# Nanobody variants against a DUF2007 domain-containing protein

The target is the DUF2007 domain-containing protein from *Caproiciproducens galactitolivorans*.

Target sequence: MEPWSRSEVYVGYSNSTFQDICSLFEVNKIAYDYHVENQFSGMGRMQDRMAVTRENPDFENLYTIYVAKPDLKQAKRILEQANIQ

Starting nanobody, numbered sequentially rather than by an antibody scheme: EVQLLESGGGLVQPGGSLRLSCAASGRTFSINLIGWFRQAPGKGREFVATILRNSGNTYYGDSVKGRFTISRDNSKNTAYLQMNSLRAEDTAVYYCAAIELPMGSSGPGAPKAYWGQGTQVTVSS

Here is the predicted structure of the unmutated complex.
């Protein structure tokens, strides 16, 4: 999916919310892409990364989900109906 | 791999009720969604209802909102579909479906759908 033809529909740190959204889009046949960025991967030593992760487990990964721009309204409606926001 | 077993279908009069069950077995820990679809003769498969594993939130197709309720029993890996105020147009084979969403440190792997064999629901006077 081309970056100029897509919109972010979710950005957050919750793995469980990320999984729920992906599953909803699968069952509703909404095309989506995602990106997962480890917030601690740029730290130098492995010991430091492990320590930061232990102290900040809720912020280890940033999850982004994209949909095609024409699908954005439908995608947001699905999430609202499923009480995800 | 996951196996799904549906039960509870049958013949019912208009306005009646049925309760469908879908028992999941096998490697169920990566199943994130269990849901129901239906297929009437000569038509495509239609989404009915889903329940999400993590939140427990539910989502319904427009044609069944207010009449159908999906629920789950996590201890038995079973989802239930309570169908009330049934109409002739609800006549279909009802399929249980599950979405496996494997999650690694880099995010989800390819999603995989599992389907039951279906159970017939017939609404006729």
């Amino acid at each position: 999916m081309e970056p100029w033809s897509r919109s972010e529909v979710y950005v957050g740190y919750s793995n469980s919310t990320f999984q729920d959204i992906c599953s909803l889009f699968e069952v509703n046949k909404i095309a989506y892409d995602y990106h997962v960025e480890n917030q601690f991967s740029g730290m130098g030593r492995m010991q430091d990364r492990m320590a930061v992760t232990r102290e900040n487990p809720d912020f280890e990964n940033l999850y982004t989900i994209y949909v095609a721009k024409p699908d954005l309204k439908q995608a947001k409606r699905i999430l609202e109906q499923a009480n995800i926001q | 791999e996951v196996q799904l077993l549906e039960s509870g279908g049958g013949l019912v009069q208009p306005g009646g009720s049925l309760r469908l069950s879908c028992a999941a077995s096998g490697r169920t820990f990566s199943i994130n969604l269990i849901g129901w679809f239906r297929q009437a003769p000569g038509k495509g498969r239609e989404f009915v209802a889903t329940i999400l594993r993590n939140s427990g939130n539910t989502y319904y197709g427009d044609s069944v909102k207010g009449r159908f309720t999906i629920s789950r029993d996590n201890s038995k890996n079973t989802a239930y579909l309570q169908m009330n105020s049934l109409r002739a147009e609800d006549t279909a084979v009802y399929y249980c479906a599950a979405i496996e969403l494997p999650m690694g440190s880099s995010g989800p792997g390819a999603p995989k759908a599992y389907w039951g064999q279906g159970t017939q629901v017939t609404v006729s006077s």

All structures and effects described here are computed from models of the binding interface, not measured.

## 1. p.Asn54Arg, p.Pro108Arg and p.Ala113Trp

Together, p.Asn54Arg in CDR2 and p.Pro108Arg and p.Ala113Trp in CDR3 are predicted to improve binding greatly. Arg54 keeps asparagine's contacts with target Ser16, Gln19 and Asp20, except for the hydrogen bond to Asp20. Arg108 trades proline's contacts with target Phe18 and Tyr34 for a salt bridge to Asp33. Trp113 lies against target Glu26 and Val27, where alanine has no lasting contact.

Binder Ser105, Gly107 and Gly109 also gain backbone hydrogen bonds to the backbone of target Val36, Tyr34 and Tyr32, respectively. Removing proline may free the loop to pair like a strand, but no swap can be credited alone. This variant becomes the working design.

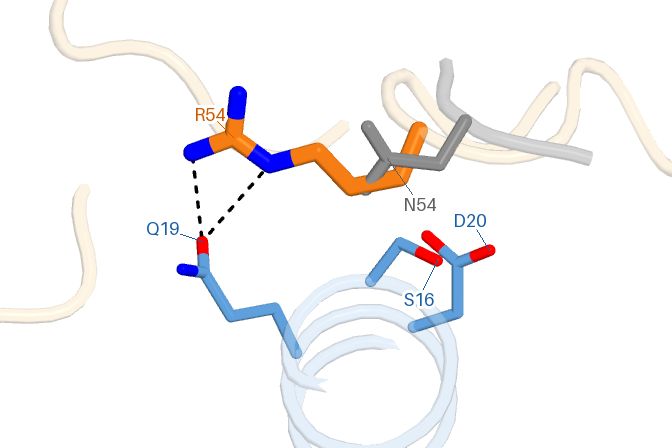
The p.Asn54Arg swap, with the old side chain gray, the new one orange, and target Ser16, Gln19 and Asp20 blue. These views use one predicted model apiece and draw its polar contacts as dashes; the discussion ignores those that don't recur across predictions.

## 2. p.Ile99Arg

The CDR3 swap p.Ile99Arg is predicted to impair binding severely. Ile99 rests against Ser23 and Glu26 on a target helix, and with arginine the nanobody cannot be placed reliably. Although Glu26 offers an opposite charge, the site may be too confined for a long, charged side chain. The working design keeps Ile99.

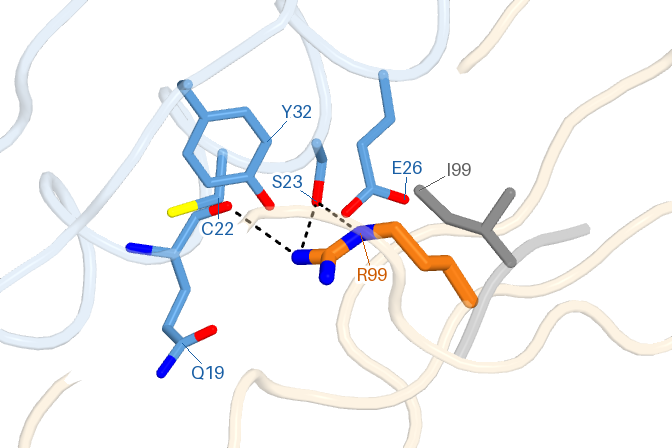
The p.Ile99Arg swap near target Cys22, Ser23 and Glu26.

## 3. p.Gly104Pro

With p.Gly104Pro in CDR3, predicted binding is about the same. Glycine's backbone hydrogen bond to target Tyr34 gives way to a proline contact with target Phe18, and the loop loses its backbone pairing with target Tyr32, Tyr34 and Val36. The new nonpolar contact may offset that loss, or the pairing may contribute little. The swap is not kept.

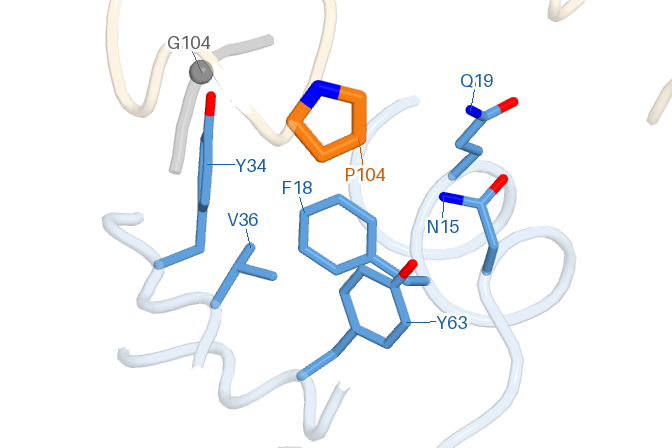
The p.Gly104Pro swap beside target Phe18, Tyr34 and Val36.

## 4. p.Leu33Ser, p.Leu52Tyr and p.Ser106His

Combining p.Leu33Ser in CDR1, p.Leu52Tyr in CDR2 and p.Ser106His in CDR3 is predicted to impair binding sharply. In the working design, Leu33 contacts target Ser23 and Val27, Leu52 contacts target Asp20 and Leu24, and Ser106 hydrogen-bonds to target His35. The variant has no dependable modelled arrangement. Shrinking one leucine while enlarging the other plausibly spoils the fit along the helix, though the effects cannot be separated. All three swaps are dropped.

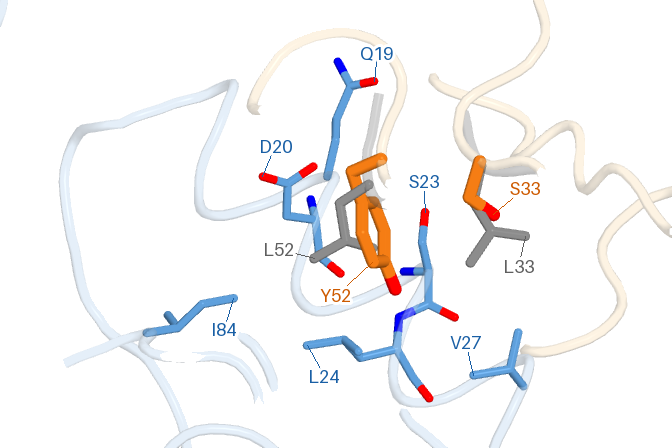
The p.Leu52Tyr and p.Leu33Ser swaps, overlaid on the earlier design's pose, with target Asp20, Ser23, Leu24 and Val27.

## 5. p.Leu52Ile

On its own, p.Leu52Ile in CDR2 is predicted to impair binding greatly. Isoleucine still meets target Asp20 and Leu24. Farther away, binder Arg108 gains contact with target Tyr34 while CDR3 loses its backbone pairing. Variant 3 loses that pairing at no evident cost, so the contacts do not readily explain this result. Branching nearer the backbone may subtly alter the fit. Leu52 stays.

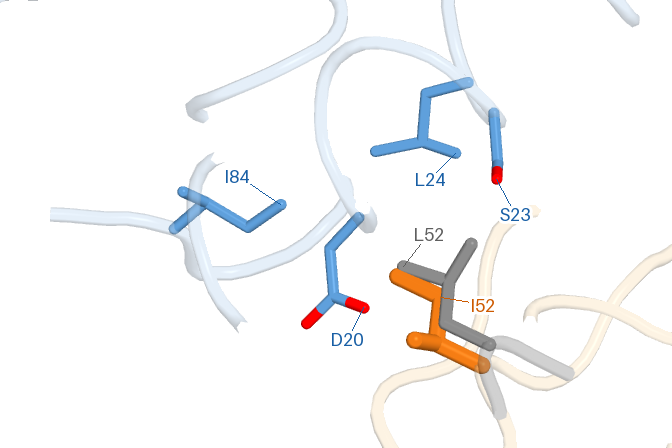
The p.Leu52Ile swap opposite target Asp20 and Leu24.

## 6. p.Ser105Ile

Predicted binding holds steady with p.Ser105Ile in CDR3. Both residues form a backbone hydrogen bond with target Val36, which probably explains why serine's hydroxyl is dispensable. Binder Tyr59 gains a hydrogen bond to target Gln81 without evident benefit, and the working design is unchanged.

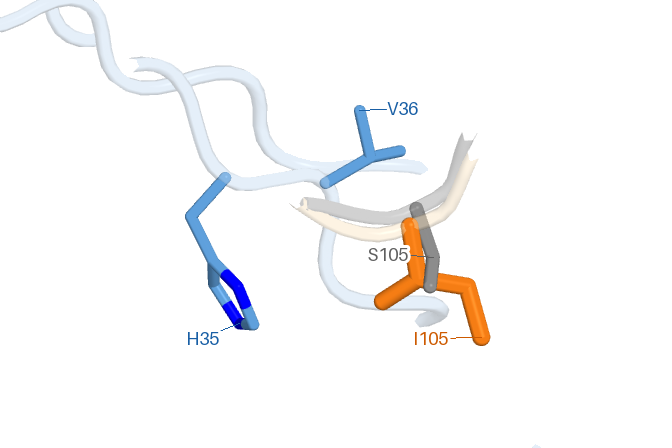
The p.Ser105Ile swap beside target His35 and Val36.

## 7. p.Ser105Thr

The swap p.Ser105Thr is predicted to leave binding essentially unchanged. The backbone bond to target Val36 persists, and binder Tyr59 again bonds to target Gln81. Polar and nonpolar side chains fare alike here, as expected of a position that touches the target through its main chain. Ser105 remains.

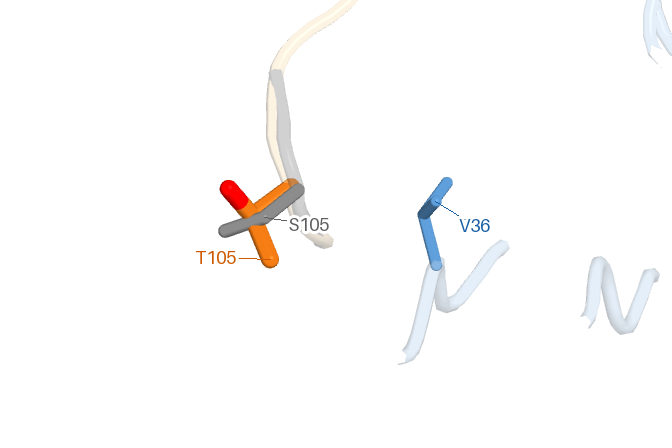
The p.Ser105Thr swap next to target Val36.

## 8. p.Leu52Phe, p.Tyr59Asp and p.Ser105Leu

A variant carrying p.Leu52Phe, p.Tyr59Asp and p.Ser105Leu is predicted to impair binding severely, and it yields no trustworthy complex. In the working design, Tyr59 of CDR2 nestles among target Leu24, Asn28, Ile78, Gln81 and Ala82, hydrogen-bonding to Asn28. Aspartate would put a charge into this partly hydrophobic site, while phenylalanine may crowd target Asp20 and Leu24. Given the tolerance at binder position 105, the CDR2 swaps are the likelier causes. None is kept.

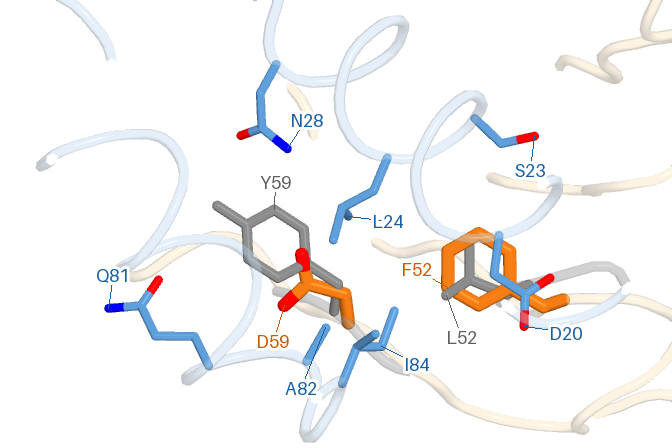
The p.Tyr59Asp and p.Leu52Phe swaps with target Asp20, Leu24, Asn28 and Gln81.

## 9. p.Leu52Arg, p.Arg53Gln and p.Tyr59Gly

The CDR2 swaps p.Leu52Arg, p.Arg53Gln and p.Tyr59Gly are predicted to impair binding greatly. The nanobody's placement becomes uncertain, so new contacts cannot be read. Binder Arg53 only grazes target Asp20, whereas Leu52 and Tyr59 both cover target Leu24. Losing that nonpolar cover is a reasonable explanation, though it is not isolated here. The working design stands.

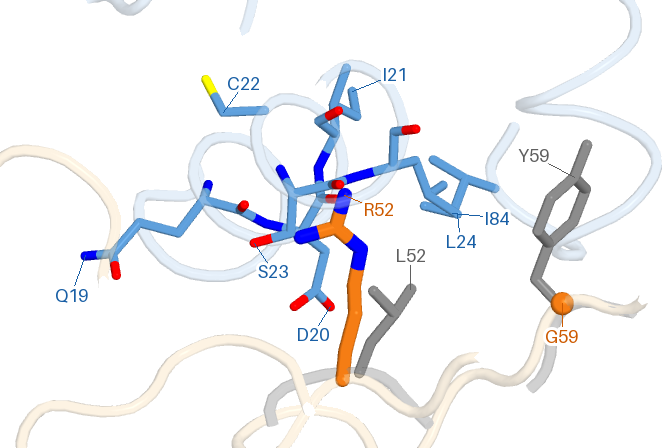
The p.Leu52Arg and p.Tyr59Gly swaps, overlaid on the earlier design's pose, with target Asp20, Ser23 and Leu24.

## 10. p.Ser55Ala, p.Gly104Ser and p.Ser106Tyr

Taken together, p.Ser55Ala, p.Gly104Ser and p.Ser106Tyr make little difference to predicted binding. In CDR2, Ala55 gives up serine's hydrogen bonds to target Asp20. In CDR3, Ser104 bonds to target Tyr34 through its side chain instead of its backbone, and Tyr106 replaces a hydrogen bond to target His35 with packing. Binder Asn32 gains packing against target Gln19, while binder Trp113 leaves target Val27. These changes may cancel or each be minor, and the swaps are not carried forward.

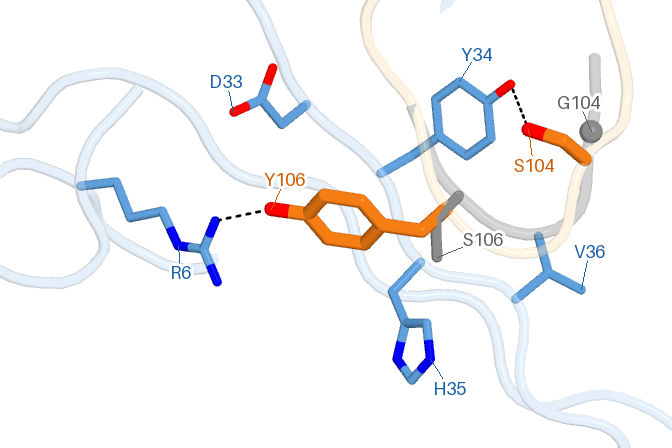
The p.Ser106Tyr and p.Gly104Ser swaps along target Tyr34, His35 and Val36.

## 11. p.Leu33Gln and p.Leu101His

Pairing p.Leu33Gln in CDR1 with p.Leu101His in CDR3 is predicted to impair binding strongly. Gln33 still reaches target Ser23 but loses Val27. His101 retains leucine's contacts with target Cys22 and Glu26 and exchanges packing against Ser23 for hydrogen bonds. Polar groups must shed water to enter an interface, and the new bonds may not repay that cost or replace the lost hydrophobic surface. Both leucines stay.

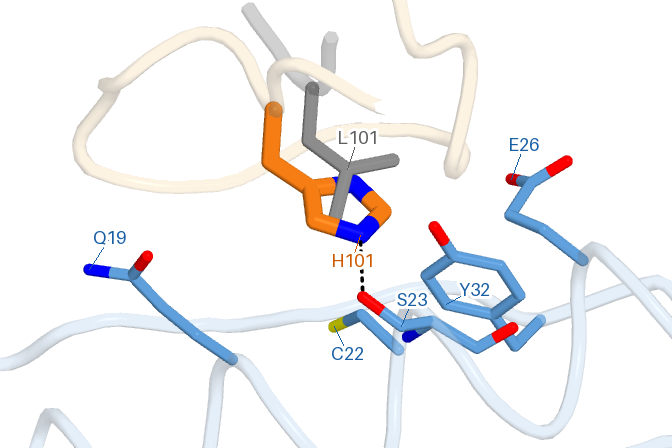
The p.Leu101His swap facing target Cys22, Ser23 and Glu26.

## 12. p.Leu52Thr, p.Asn57Ser and p.Ser106Gly

The set p.Leu52Thr, p.Asn57Ser and p.Ser106Gly is predicted to impair binding severely, leaving no well-defined complex. Each swap shortens a contacting side chain: Leu52 meets target Asp20 and Leu24, Asn57 bonds to the backbone of target Ala82, and Ser106 bonds to target His35. Threonine branches as isoleucine does, so variant 5 makes position 52 the main suspect. The set is discarded.

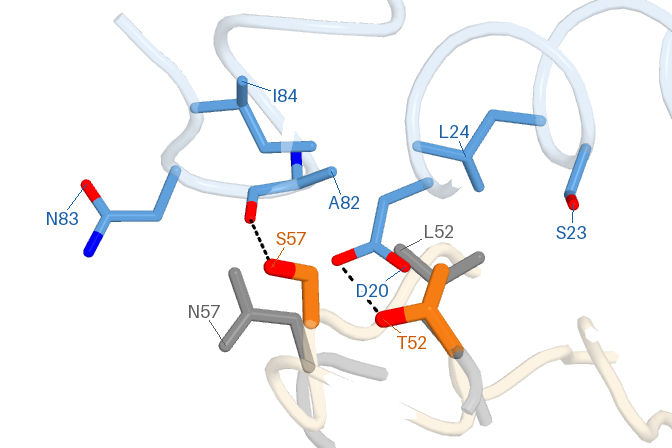
The p.Leu52Thr and p.Asn57Ser swaps near target Asp20, Leu24 and Ala82.

## 13. p.Gly107Ser, p.Arg108Gly and p.Pro111Arg

In CDR3, p.Gly107Ser, p.Arg108Gly and p.Pro111Arg are predicted to be jointly neutral for binding. Gly108 loses the salt bridge to target Asp33, while Arg111 keeps proline's contact with target Glu26 and adds a salt bridge there. Ser107 preserves the backbone bond to target Tyr34 and adds packing and hydrogen bonds with Asp33 and Tyr34. Binder Gly109 loses its bond to target Tyr32. The loop seems to exchange contacts of similar worth, and the working design stays as it is.

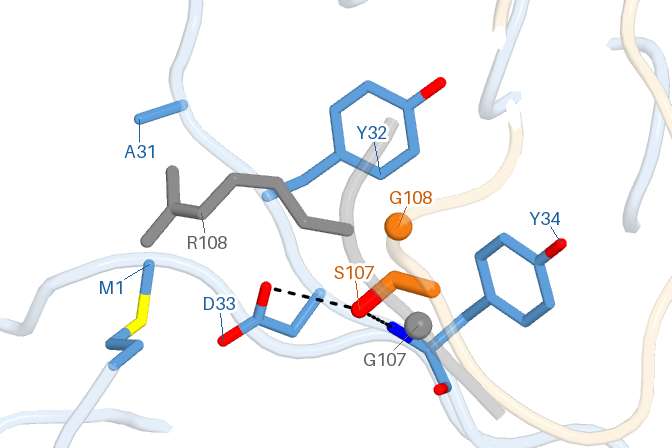
The p.Gly107Ser and p.Arg108Gly swaps beside target Tyr32, Asp33 and Tyr34.

## 14. p.Leu52Lys

Introducing p.Leu52Lys is predicted to impair binding greatly. Leucine lies across target Asp20 and Leu24, and with lysine no reliable binding geometry emerges. Lysine could in principle pair with Asp20, but this result and the isoleucine variant suggest that the site favors both leucine's hydrophobicity and its shape. The swap is rejected.

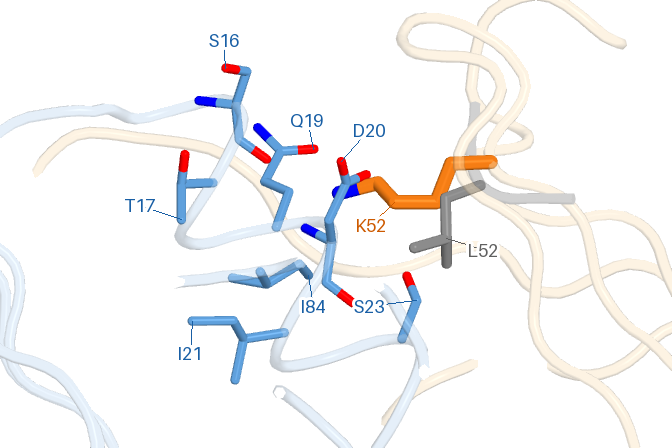
The p.Leu52Lys swap, overlaid on the earlier design's pose, with target Asp20, Ser23 and Ile84.

## 15. p.Met103Lys

The CDR3 swap p.Met103Lys is predicted to impair binding. Methionine sits against target Phe18, Cys22 and Tyr34, whereas lysine finds no stable partner, presumably because its charged tip does not suit this nonpolar patch. Binder Leu33 and Trp113 also lose contact with target Val27, and binder Asn32 loses its hydrogen bond to target Gln19. Met103 is retained.

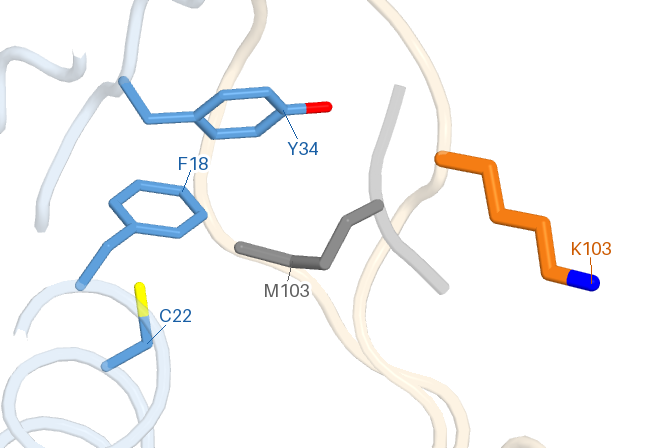
The p.Met103Lys swap with target Phe18, Cys22 and Tyr34.

## 16. p.Tyr59Ser

By itself, p.Tyr59Ser is predicted to impair binding sharply. Serine only brushes target Leu24, giving up the ring's contacts with target Asn28, Ile78, Gln81 and Ala82 and the hydrogen bond to Asn28. Binder Asn57 settles against target Ala82, evidently without compensating. A hydroxyl alone seems insufficient where the ring spans the target's helices. Tyr59 stays.

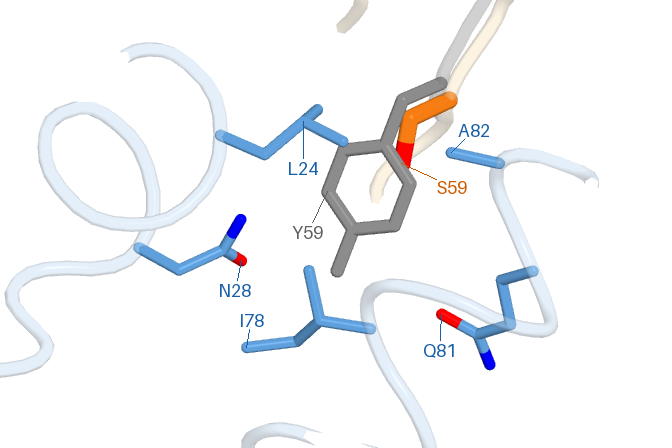
The p.Tyr59Ser swap among target Leu24, Asn28, Ile78, Gln81 and Ala82.

## 17. p.Asn57Arg and p.Ser106Gly

Combining p.Asn57Arg in CDR2 with p.Ser106Gly in CDR3 is predicted to improve binding. Arg57 replaces a hydrogen bond to the backbone of target Ala82 with a salt bridge to target Asp20 and packing against Ile84. Binder Tyr59 loses target Ala82 but bonds to Gln81. Gly106 gives up the bond to target His35, and binder Ser105 loses its bond to target Val36.

Arginine's reach and charge offer the likelier explanation, although neither swap is tested alone. Both enter the working design.

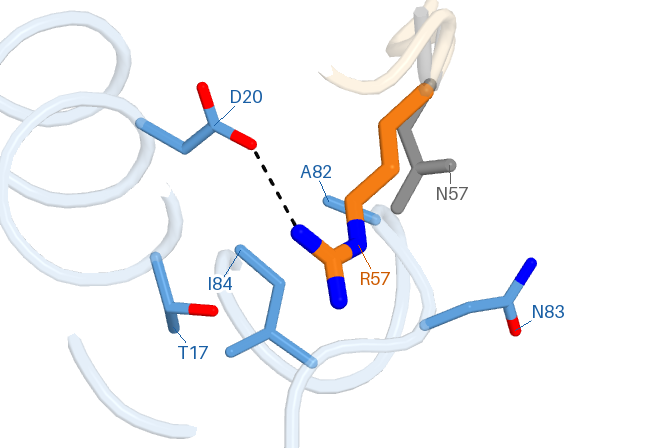
The p.Asn57Arg swap near target Asp20, Ala82 and Ile84.

## 18. p.Leu101Tyr and p.Gly104Arg

The CDR3 pair p.Leu101Tyr and p.Gly104Arg is predicted to impair binding. Leu101 contacts target Gln19, Cys22 and Ser23, but tyrosine keeps only Gln19. Gly104 skims target Gln19, and arginine is similarly peripheral near target Val36 and Tyr63. Binder Met103 loses target Cys22, while binder Asn32 rearranges its hydrogen bonds along the helix. The bulkier ring may lift the loop away from Cys22, though arginine could share the blame. Neither is kept.

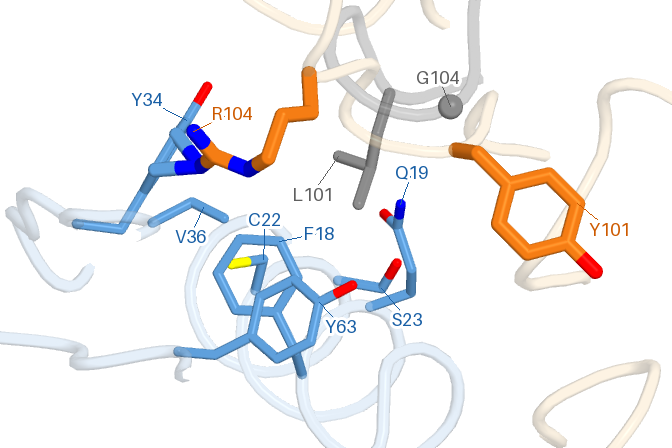
The p.Leu101Tyr and p.Gly104Arg swaps with target Gln19, Cys22, Ser23, Val36 and Tyr63.

## 19. p.Ile99Leu

In CDR3, p.Ile99Leu is predicted to improve binding. Ile99 makes only marginal contact with target Ser23 and Glu26 in the working design, whereas leucine rests against both. Moving the branch outward appears to fill the space better without adding charge, even though binder Leu33 loses contact with target Val27. The swap is kept.

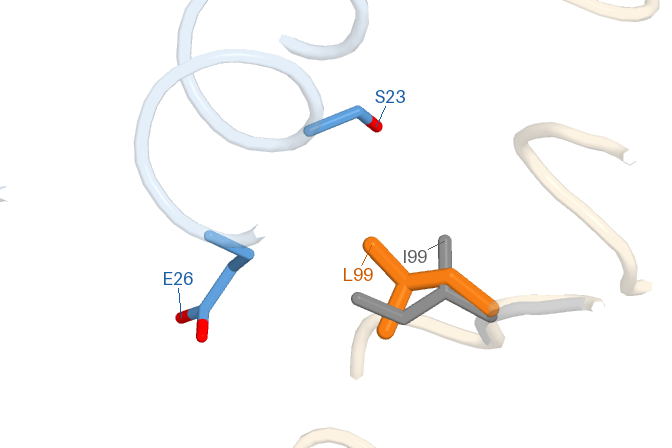
The p.Ile99Leu swap facing target Ser23 and Glu26.

## The final design

Variant 19 is the best design overall. It carries p.Asn54Arg, p.Asn57Arg, p.Ile99Leu, p.Ser106Gly, p.Pro108Arg and p.Ala113Trp. Its interface is modelled with confidence, and it is predicted to bind far better than the starting nanobody.

Final sequence: EVQLLESGGGLVQPGGSLRLSCAASGRTFSINLIGWFRQAPGKGREFVATILRRSGRTYYGDSVKGRFTISRDNSKNTAYLQMNSLRAEDTAVYYCAALELPMGSGGRGAPKWYWGQGTQVTVSS

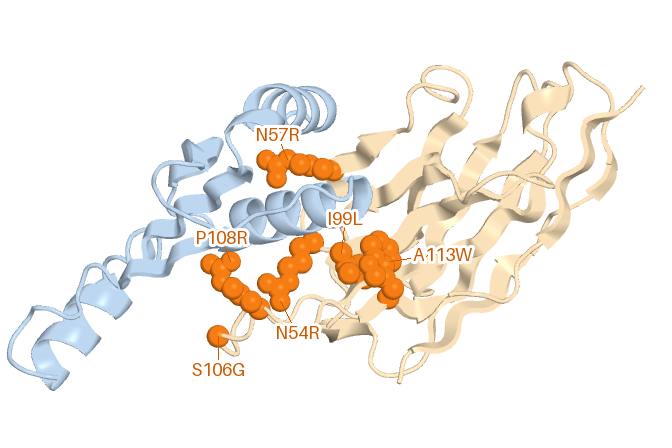
The final complex, with the target pale blue, the binder pale orange, and side chains that differ from the start as orange spheres.

## What this target wants from a binder

The predictions favor closely fitted nonpolar side chains along the target helix from Phe18 to Val27. Single swaps give the clearest support to binder Leu52 over target Asp20 and Leu24, Tyr59 between target Leu24, Asn28, Ile78 and Gln81, Leu99 against target Ser23 and Glu26, and Met103 against target Phe18 and Tyr34. Combined swaps also point to leucines at binder positions 33 and 101, tryptophan at 113 over target Glu26 and Val27, and arginine at 57 reaching target Asp20.

Binder positions 104 to 108 appear more forgiving, with several variants rearranging their contacts at little predicted cost. The predictions disfavor positive charge at binder positions 52, 99 and 103, a small residue at 59, and polar replacements at 33 and 101 together. Shape matters as well as chemistry: at both 52 and 99, the models prefer leucine to its isomer isoleucine.